# Side chains at the interface of a minibinder and a SnoaL-like protein

The target, a SnoaL-like domain-containing protein from Alphaproteobacteria: MSKGDAQGIVDLFAPDGVIFDPVGSQERRGKELFDFFQGSFEAMGGFIEMRLEGEVRIAGDYGAAAFVARMTIDGQDMIVETLDVMKFDENGKIASTHNYWGATNVKAGRKPEKLA

The starting minibinder, 73 residues long: MVKLPDNFKSTKELVEYTEEALERAGPKDSEELYEFLEELGEFLQERGYSMFQQKLAFFALARLFDELKRKAA

A model of the two together, with the target as the first chain:
């Protein structure tokens, strides 16, 4: 279970690092990053597991990967599918992350083949 | 697997703790890397690392793998 330490996650970002989660929503940086992660921990009932969906793609300072996470939201097990593109700075901190997902990527239940 | 700190705060720190393990495992291609990353993810999950730290680990080691393959080519 990943119980929240919002500051611990913010520390993974560069000082001016930004998140778009999902892409299409407002960018968040600074105090907004902290508030975002703290709110996410409060909203999630429990993180159960996350897996890669395919290979990680690397291009220079960017990485792109798809993920499938199982988590409990309001007492119900949910599957959330995302595609994330992260850019890293020279110190290995997150300069930006663009996390793609929408309504079709939030599903009830479990991913059967790896979770059974 | 390897001993990690309570938290790592960058891909650089993760690589410093895990580079030998990746090189020792010796994945030959991206499919074997994927299998190694799945095992690492289970290891991190069991030790309470956050979802974002797990994502960071996958990116960091894939970047290292890509670099090692480019240098070997």

The site was a largely hydrophobic stretch of target strands, including Leu52, Val56, Ile58, Phe67, Met86 and Phe88, bordered by helix residues Ile9, Leu12 and Phe37. The binder laid helix 3 across it, while helix 2 and the start of helix 1 met the edges. All structures were computed, and every effect on binding was judged from a prediction model's assessment of the interface, not measured.

Each mutant was made from the best design so far, called the parent. Below, residues belong to the binder unless labelled as the target's.

## Helix 3 and the adjoining end of helix 2

Met51→Pro/Arg63→Ile came out ahead in the prediction. Near the start of helix 3, Met51 had rested against target Phe47, Met50 and Met71, whereas proline touched target Ile48. Position 63 kept its partners, target Ile58 and Phe88. Proline often suits a helix's first turn, and isoleucine plausibly matched those nonpolar partners better than arginine, but neither change was tested alone. Both were carried forward.

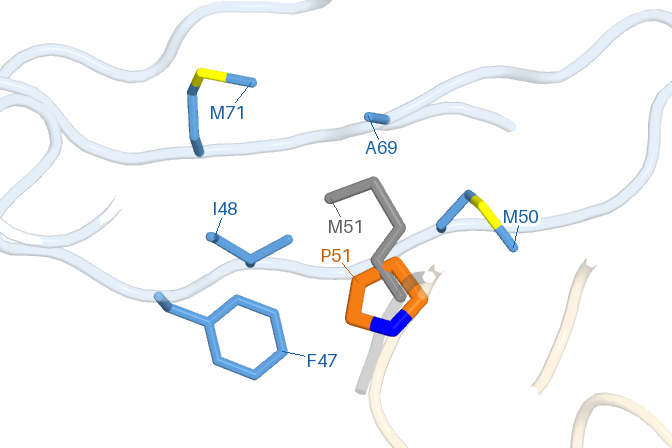
Met51→Pro, with the old side chain gray, the new one orange, and target residues including Phe47, Ile48 and Met50 blue. Each close-up shows one of several predicted models, with close polar atoms joined by dashes; the text follows the consensus of the predictions, so the two can differ.

Asp29→Thr/Gln45→Asn/Leu61→Val gave a predicted gain and became the parent. Gln45 on helix 2 had only grazed the target, but the shorter asparagine lay against target Glu49 and hydrogen-bonded to the backbone of target Met50. Pro51 also picked up target Phe47. Positions 29 and 61 had no lasting contact, so the new hydrogen bond was an appealing explanation, though not an isolated one.

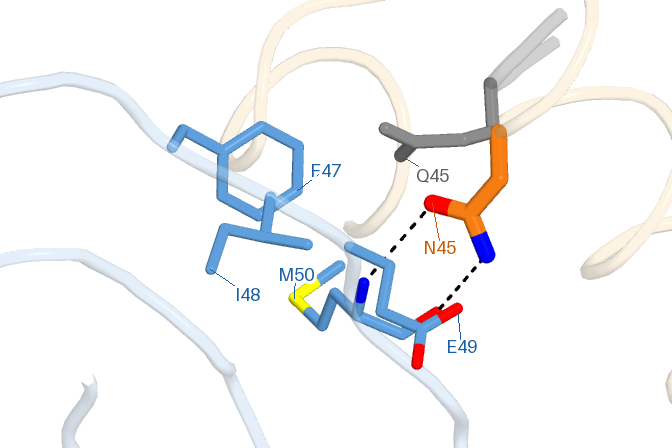
Gln45→Asn beside target Phe47, Ile48, Glu49 and Met50.

Asn7→Glu/Phe58→Val/Ile63→Arg was disfavored by the calculation, so the parent stayed. Val58 still reached target Leu52 and Phe67, Arg63 lost target Ile58, and Glu7 merely brushed target Met1. The binder shifted, and Lys9 gave up its salt bridge to target Asp11 and its backbone hydrogen bond to target Lys93. Poorer packing along helix 3 may have unsettled that loop.

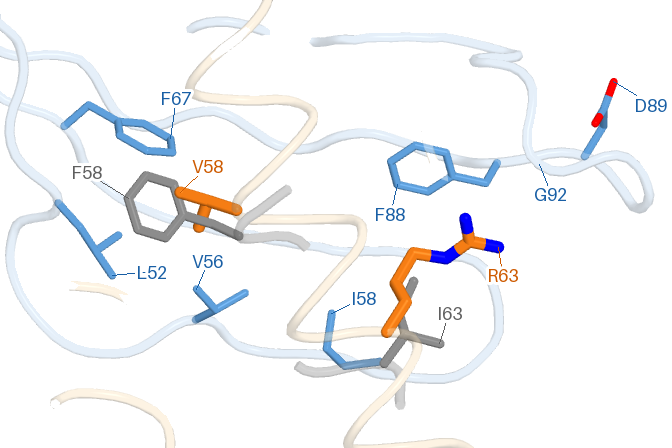
Phe58→Val and Ile63→Arg with target Leu52, Ile58, Phe67 and Phe88.

Tyr49→His/Leu56→Phe/Phe59→Asn produced a large predicted loss, and the binder could not be placed reliably. In the parent, Tyr49 skimmed target Phe47, Leu56 sat against target Leu12 and Ile94, and Phe59 covered target Val56, Gly63, Ala64, Ala65, Phe67, Met86 and Phe88. A small polar amide was probably a poor substitute on that greasy floor, and extra bulk at 56 may have added crowding.

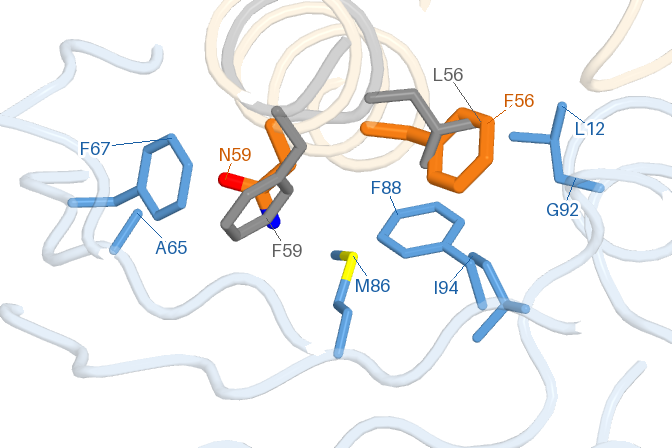
Phe59→Asn and Leu56→Phe among target Leu12, Phe67, Met86, Phe88 and Ile94.

## The loop before helix 1 and positions off the interface

Lys9→Ser/Phe65→His fell behind the parent in the prediction. Serine kept the backbone hydrogen bond to target Lys93 and added another to the same residue, but the salt bridge to target Asp11 was gone. Losing that charge pair was a likely cost, although position 65, which had no steady contact, could have acted through the fold.

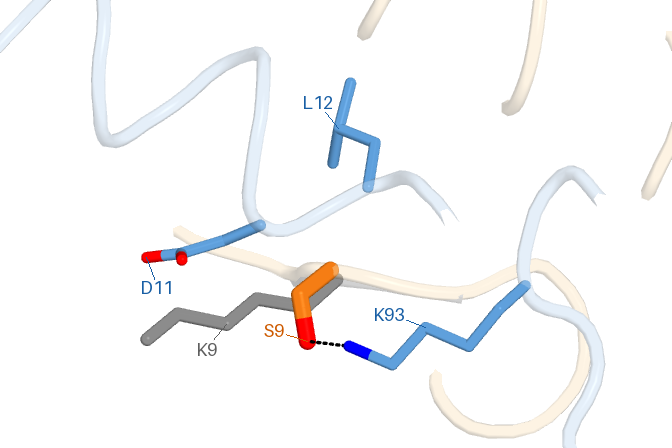
Lys9→Ser near target Asp11, Leu12 and Lys93.

With Thr18→Ser/Glu67→Leu, the predicted loss was large. Neither position, on helices 1 and 3 respectively, engaged the target before or after, and Tyr34 even gained a contact with target Gly54. The contacts did not explain this result.

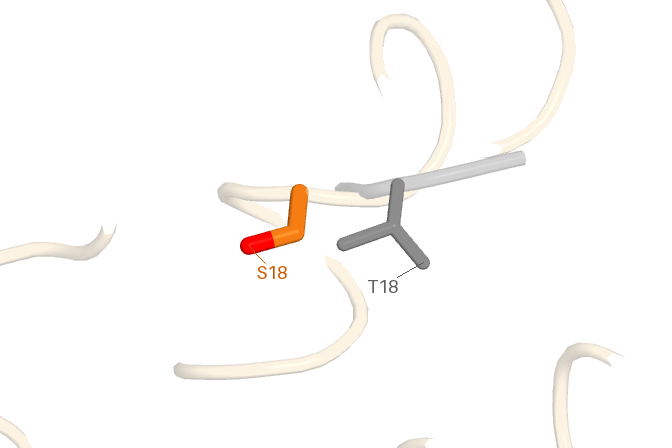
Thr18→Ser, with no target residue near enough to draw.

## The central face of helix 3

Phe52→His/Lys55→Leu/Phe58→Asp was strongly disfavored by the calculation, which found no dependable binding arrangement. Phe52 had nestled against target Ile9, Phe37 and Met86, and Phe58 against target Leu52 and Phe67. Lys55 had run along target Met50, Phe67 and Met86 to pair with target Asp84. Each change looked mismatched, since polar groups replaced rings on hydrophobic patches and leucine could not form the salt bridge.

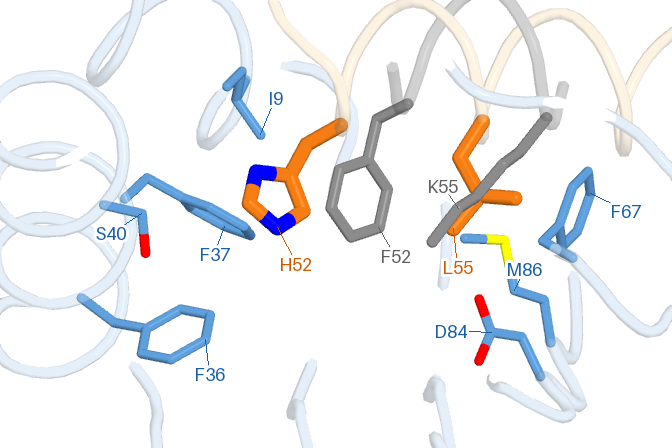
Phe52→His and Lys55→Leu with target Ile9, Phe37, Asp84 and Met86.

Gln54→Val/Ile63→Arg came out far behind in the prediction. Both positions kept their neighbours: target Met50 for 54, and target Ile58 and Phe88 for 63. Elsewhere, Tyr34 and Phe52 gained contacts, while the Lys9 salt bridge broke and Leu37 left target Leu52. Valine's low helix propensity and a charge beside nonpolar residues were both possible causes.

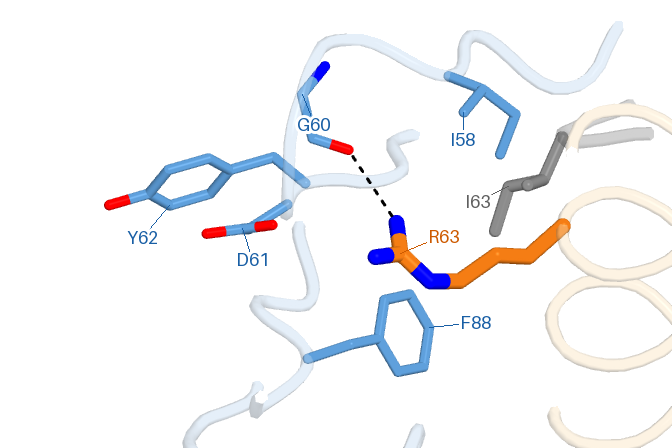
Ile63→Arg beside target Ile58 and Phe88.

Gly41→Ile/Gln54→Val brought a large predicted loss, with no trustworthy model of the complex. Gly41 on helix 2 had made no steady target contact, so a bulky residue there may have disturbed the binder's own packing. Val54, facing target Met50 if it sat as Gln54 had, was shared with the previous mutant, making it suspect without proving it responsible.

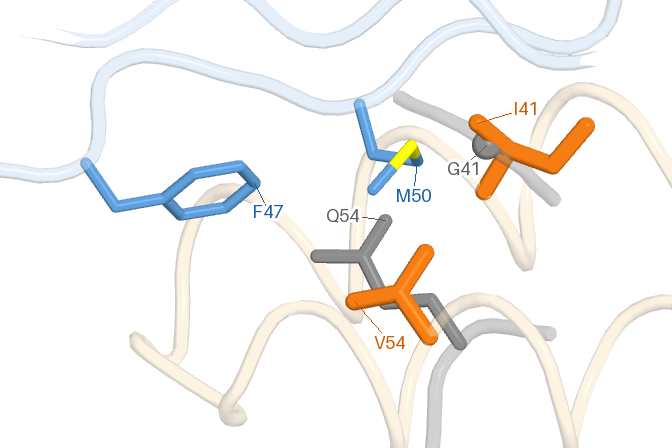
Gln54→Val and Gly41→Ile with target Phe47 and Met50.

## The edges of the site

For Lys9→Ser/Asn45→Val, the prediction fell far below the parent. Ser9 again lacked the salt bridge to target Asp11. Val45 lost the hydrogen bond to target Met50 and only skimmed target Phe47 and Ile48. The drop exceeded that of the earlier Ser9 mutant, which was consistent with a useful role for the Asn45 amide.

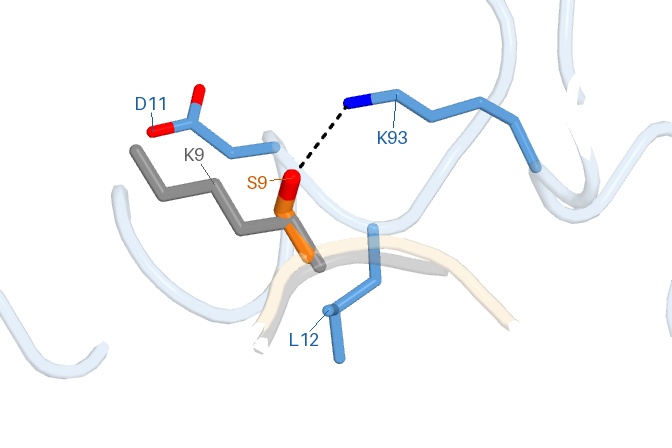
Lys9→Ser alongside target Asp11, Leu12 and Lys93.

Lys12→Ala/Glu19→Lys, both on helix 1, was heavily disfavored by the calculation. Lys12 had leaned on target Asn91, while alanine hardly reached target Leu12, and position 19 stayed out of contact. The binder moved and Lys9 lost its hold on target Asp11 and Lys93, suggesting that helix 1 helped position this edge.

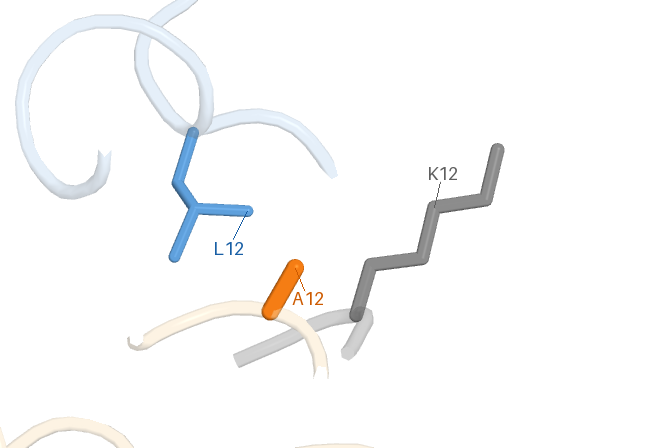
Lys12→Ala near target Leu12, with the old binder superimposed on the new pose.

Lys9→Asp/Asn45→Tyr/Phe52→Tyr led to a steep predicted loss. Asp9 disengaged, perhaps repelled by target Asp11. Tyr45 lay against target Ile48 and Glu49 without asparagine's backbone hydrogen bond. Tyr52 formed hydrogen bonds to target Asp21 and Asn99 but left target Met86, and the binder shifted. The new polar contacts evidently did not offset the combined costs.

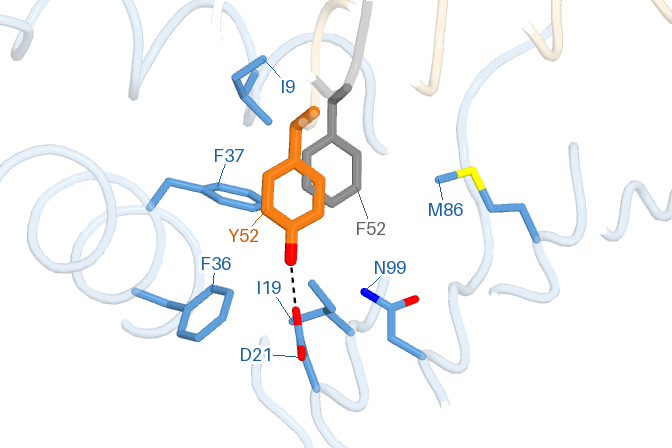
Phe52→Tyr among target Ile9, Ile19, Asp21, Phe37 and Asn99.

## The hydrophobic floor under helix 3

Gln53→Ser/Phe58→Arg/Phe59→Val trailed the parent in the prediction. Ser53 nearly lost touch with target Leu12. Val59 retained target Gly63, Met86 and Phe88 but no longer reached target Val56, Ala64, Ala65 or Phe67. Arg58 left target Leu52, yet stayed on target Phe67 and hydrogen-bonded to the backbone of target Met50, which may have cushioned the loss.

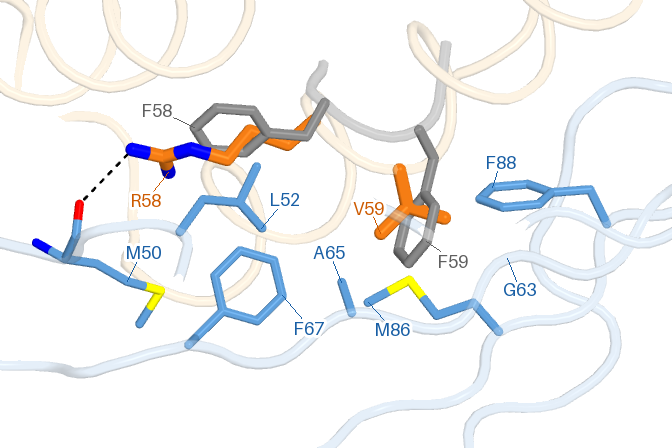
Phe59→Val and Phe58→Arg with target Met50, Leu52, Phe67, Met86 and Phe88.

Lys12→Ala/Ile63→Arg showed a large predicted loss. Arg63 still lay against target Ile58 and Phe88, but Ala12 gave up target Asn91, and Lys9 came away from target Asp11 and Lys93. Both Ala12 mutants thus released that loop, although mutants retaining Lys12 could do so too.

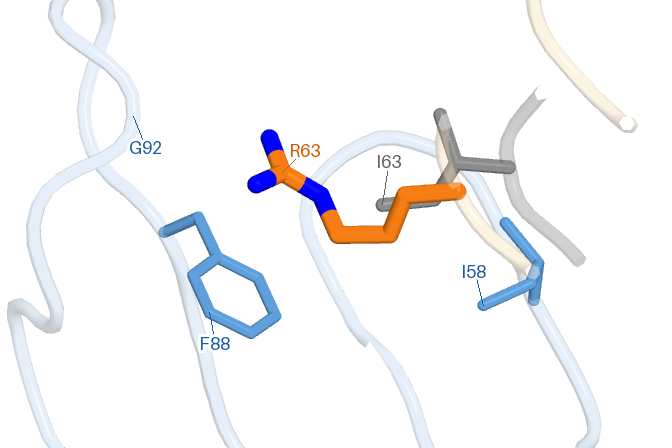
Ile63→Arg next to target Ile58, Phe88 and Gly92.

Asn45→Leu/Phe58→Met/Ile63→Arg landed far behind in the calculation. Leu45 kept target Glu49 but had no side-chain group to bond with the target backbone. Met58 traded target Phe67 for target Met50, and Arg63 lost target Ile58. The binder shifted and Lys9 detached, so several small disruptions may have added up.

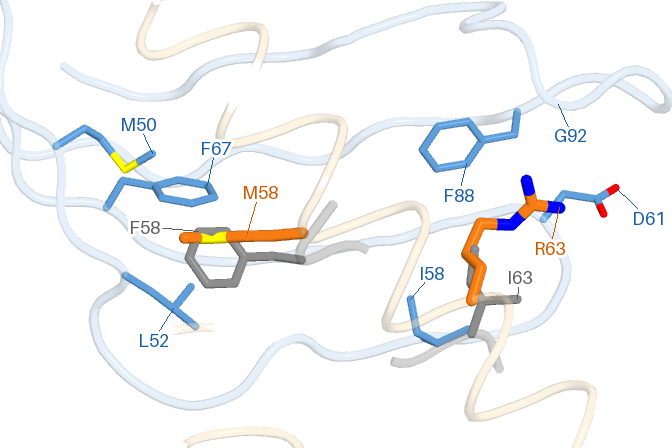
Phe58→Met and Ile63→Arg with target Met50, Leu52, Ile58, Phe67 and Phe88.

Gln53→Lys/Phe59→Leu was sharply disfavored in the prediction. Lys53 stayed on target Leu12, while Leu59, like valine before it, reached only target Gly63, Met86 and Phe88. The Lys9 salt bridge also disappeared. Hydrophobicity alone seemed insufficient at 59, where the flat ring had spanned more of the sheet.

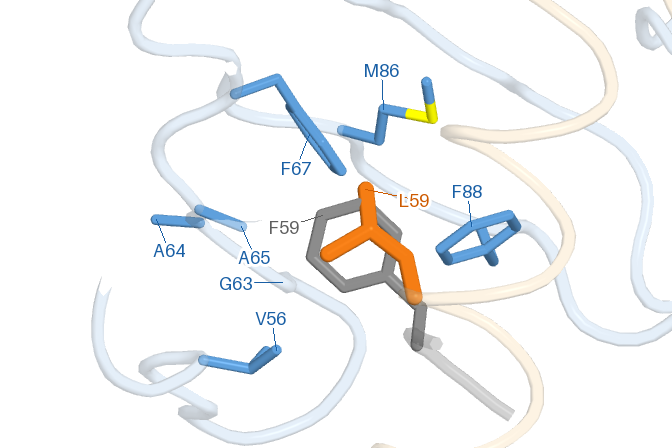
Phe59→Leu over target Val56, Gly63, Ala65, Phe67, Met86 and Phe88.

Leu37→Phe/Leu56→Asp resulted in a large predicted loss. Phe37 on helix 2 preserved the contact with target Leu52. Asp56 kept target Leu12 but lost target Ile94, and Lys9 again let go. Placing a carboxylate among nonpolar side chains was the likelier problem.

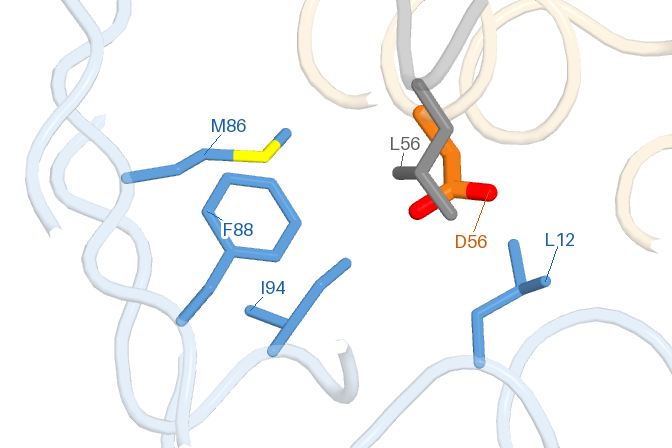
Leu56→Asp among target Leu12, Met86, Phe88 and Ile94.

Lys12→Leu/Gln53→Ile/Phe59→Trp came out far behind in the prediction, with no reliable placement from which to read new contacts. Tryptophan may have been too large for the space Phe59 filled. The other changes replaced residues touching target Asn91 and Leu12, so the blame could not be assigned to one position.

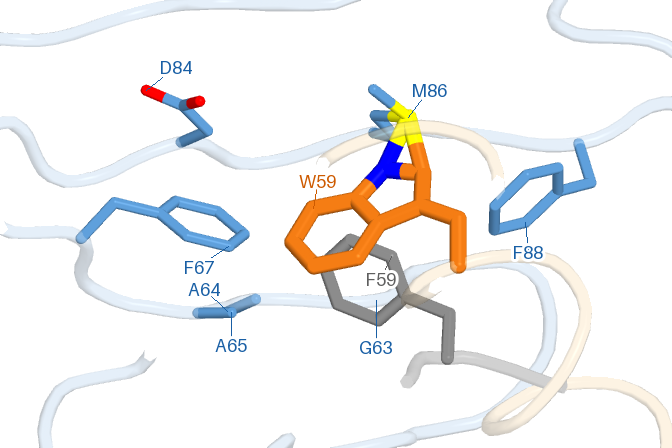
Phe59→Trp with target Ala65, Phe67, Asp84, Met86 and Phe88.

## The whole interface

The best design overall was the second mutant, which carried Asp29→Thr/Gln45→Asn/Met51→Pro/Leu61→Val/Arg63→Ile relative to the start and had a confidently predicted interface.

Its sequence: MVKLPDNFKSTKELVEYTEEALERAGPKTSEELYEFLEELGEFLNERGYSPFQQKLAFFAVAILFDELKRKAA

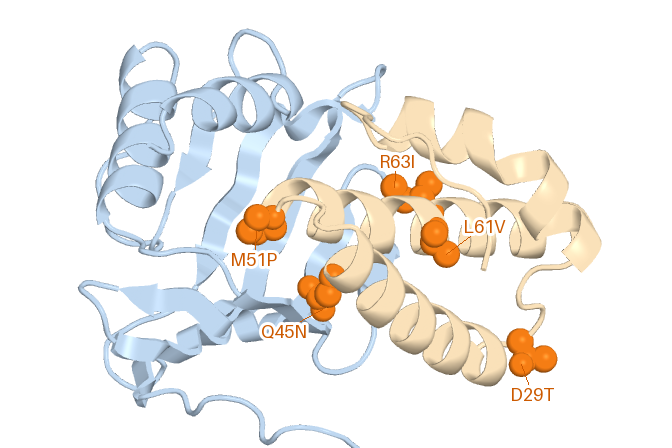
The final complex, with the target pale blue, the binder pale orange, and side chains differing from the start as orange spheres.

Because changes always came in groups, preferences at single positions were inferences. The predictions favored a hydrophobic face on helix 3: phenylalanine at 59 across the target's sheet, phenylalanines at 52 and 58 on the flanking patches, leucine at 56, and isoleucine at 63 against target Ile58 and Phe88. Proline was accommodated at 51.

Around that face, they favored polar residues with specific partners: Lys55 with target Asp84, Lys9 with target Asp11, Lys12 against target Asn91, and Asn45 bonded to the backbone of target Met50. They disfavored designs that resized Phe59, put charges at 56, 58 or 63, placed valine at 54, or removed those lysines or the Asn45 amide. Even positions outside the interface were not reliably safe to change.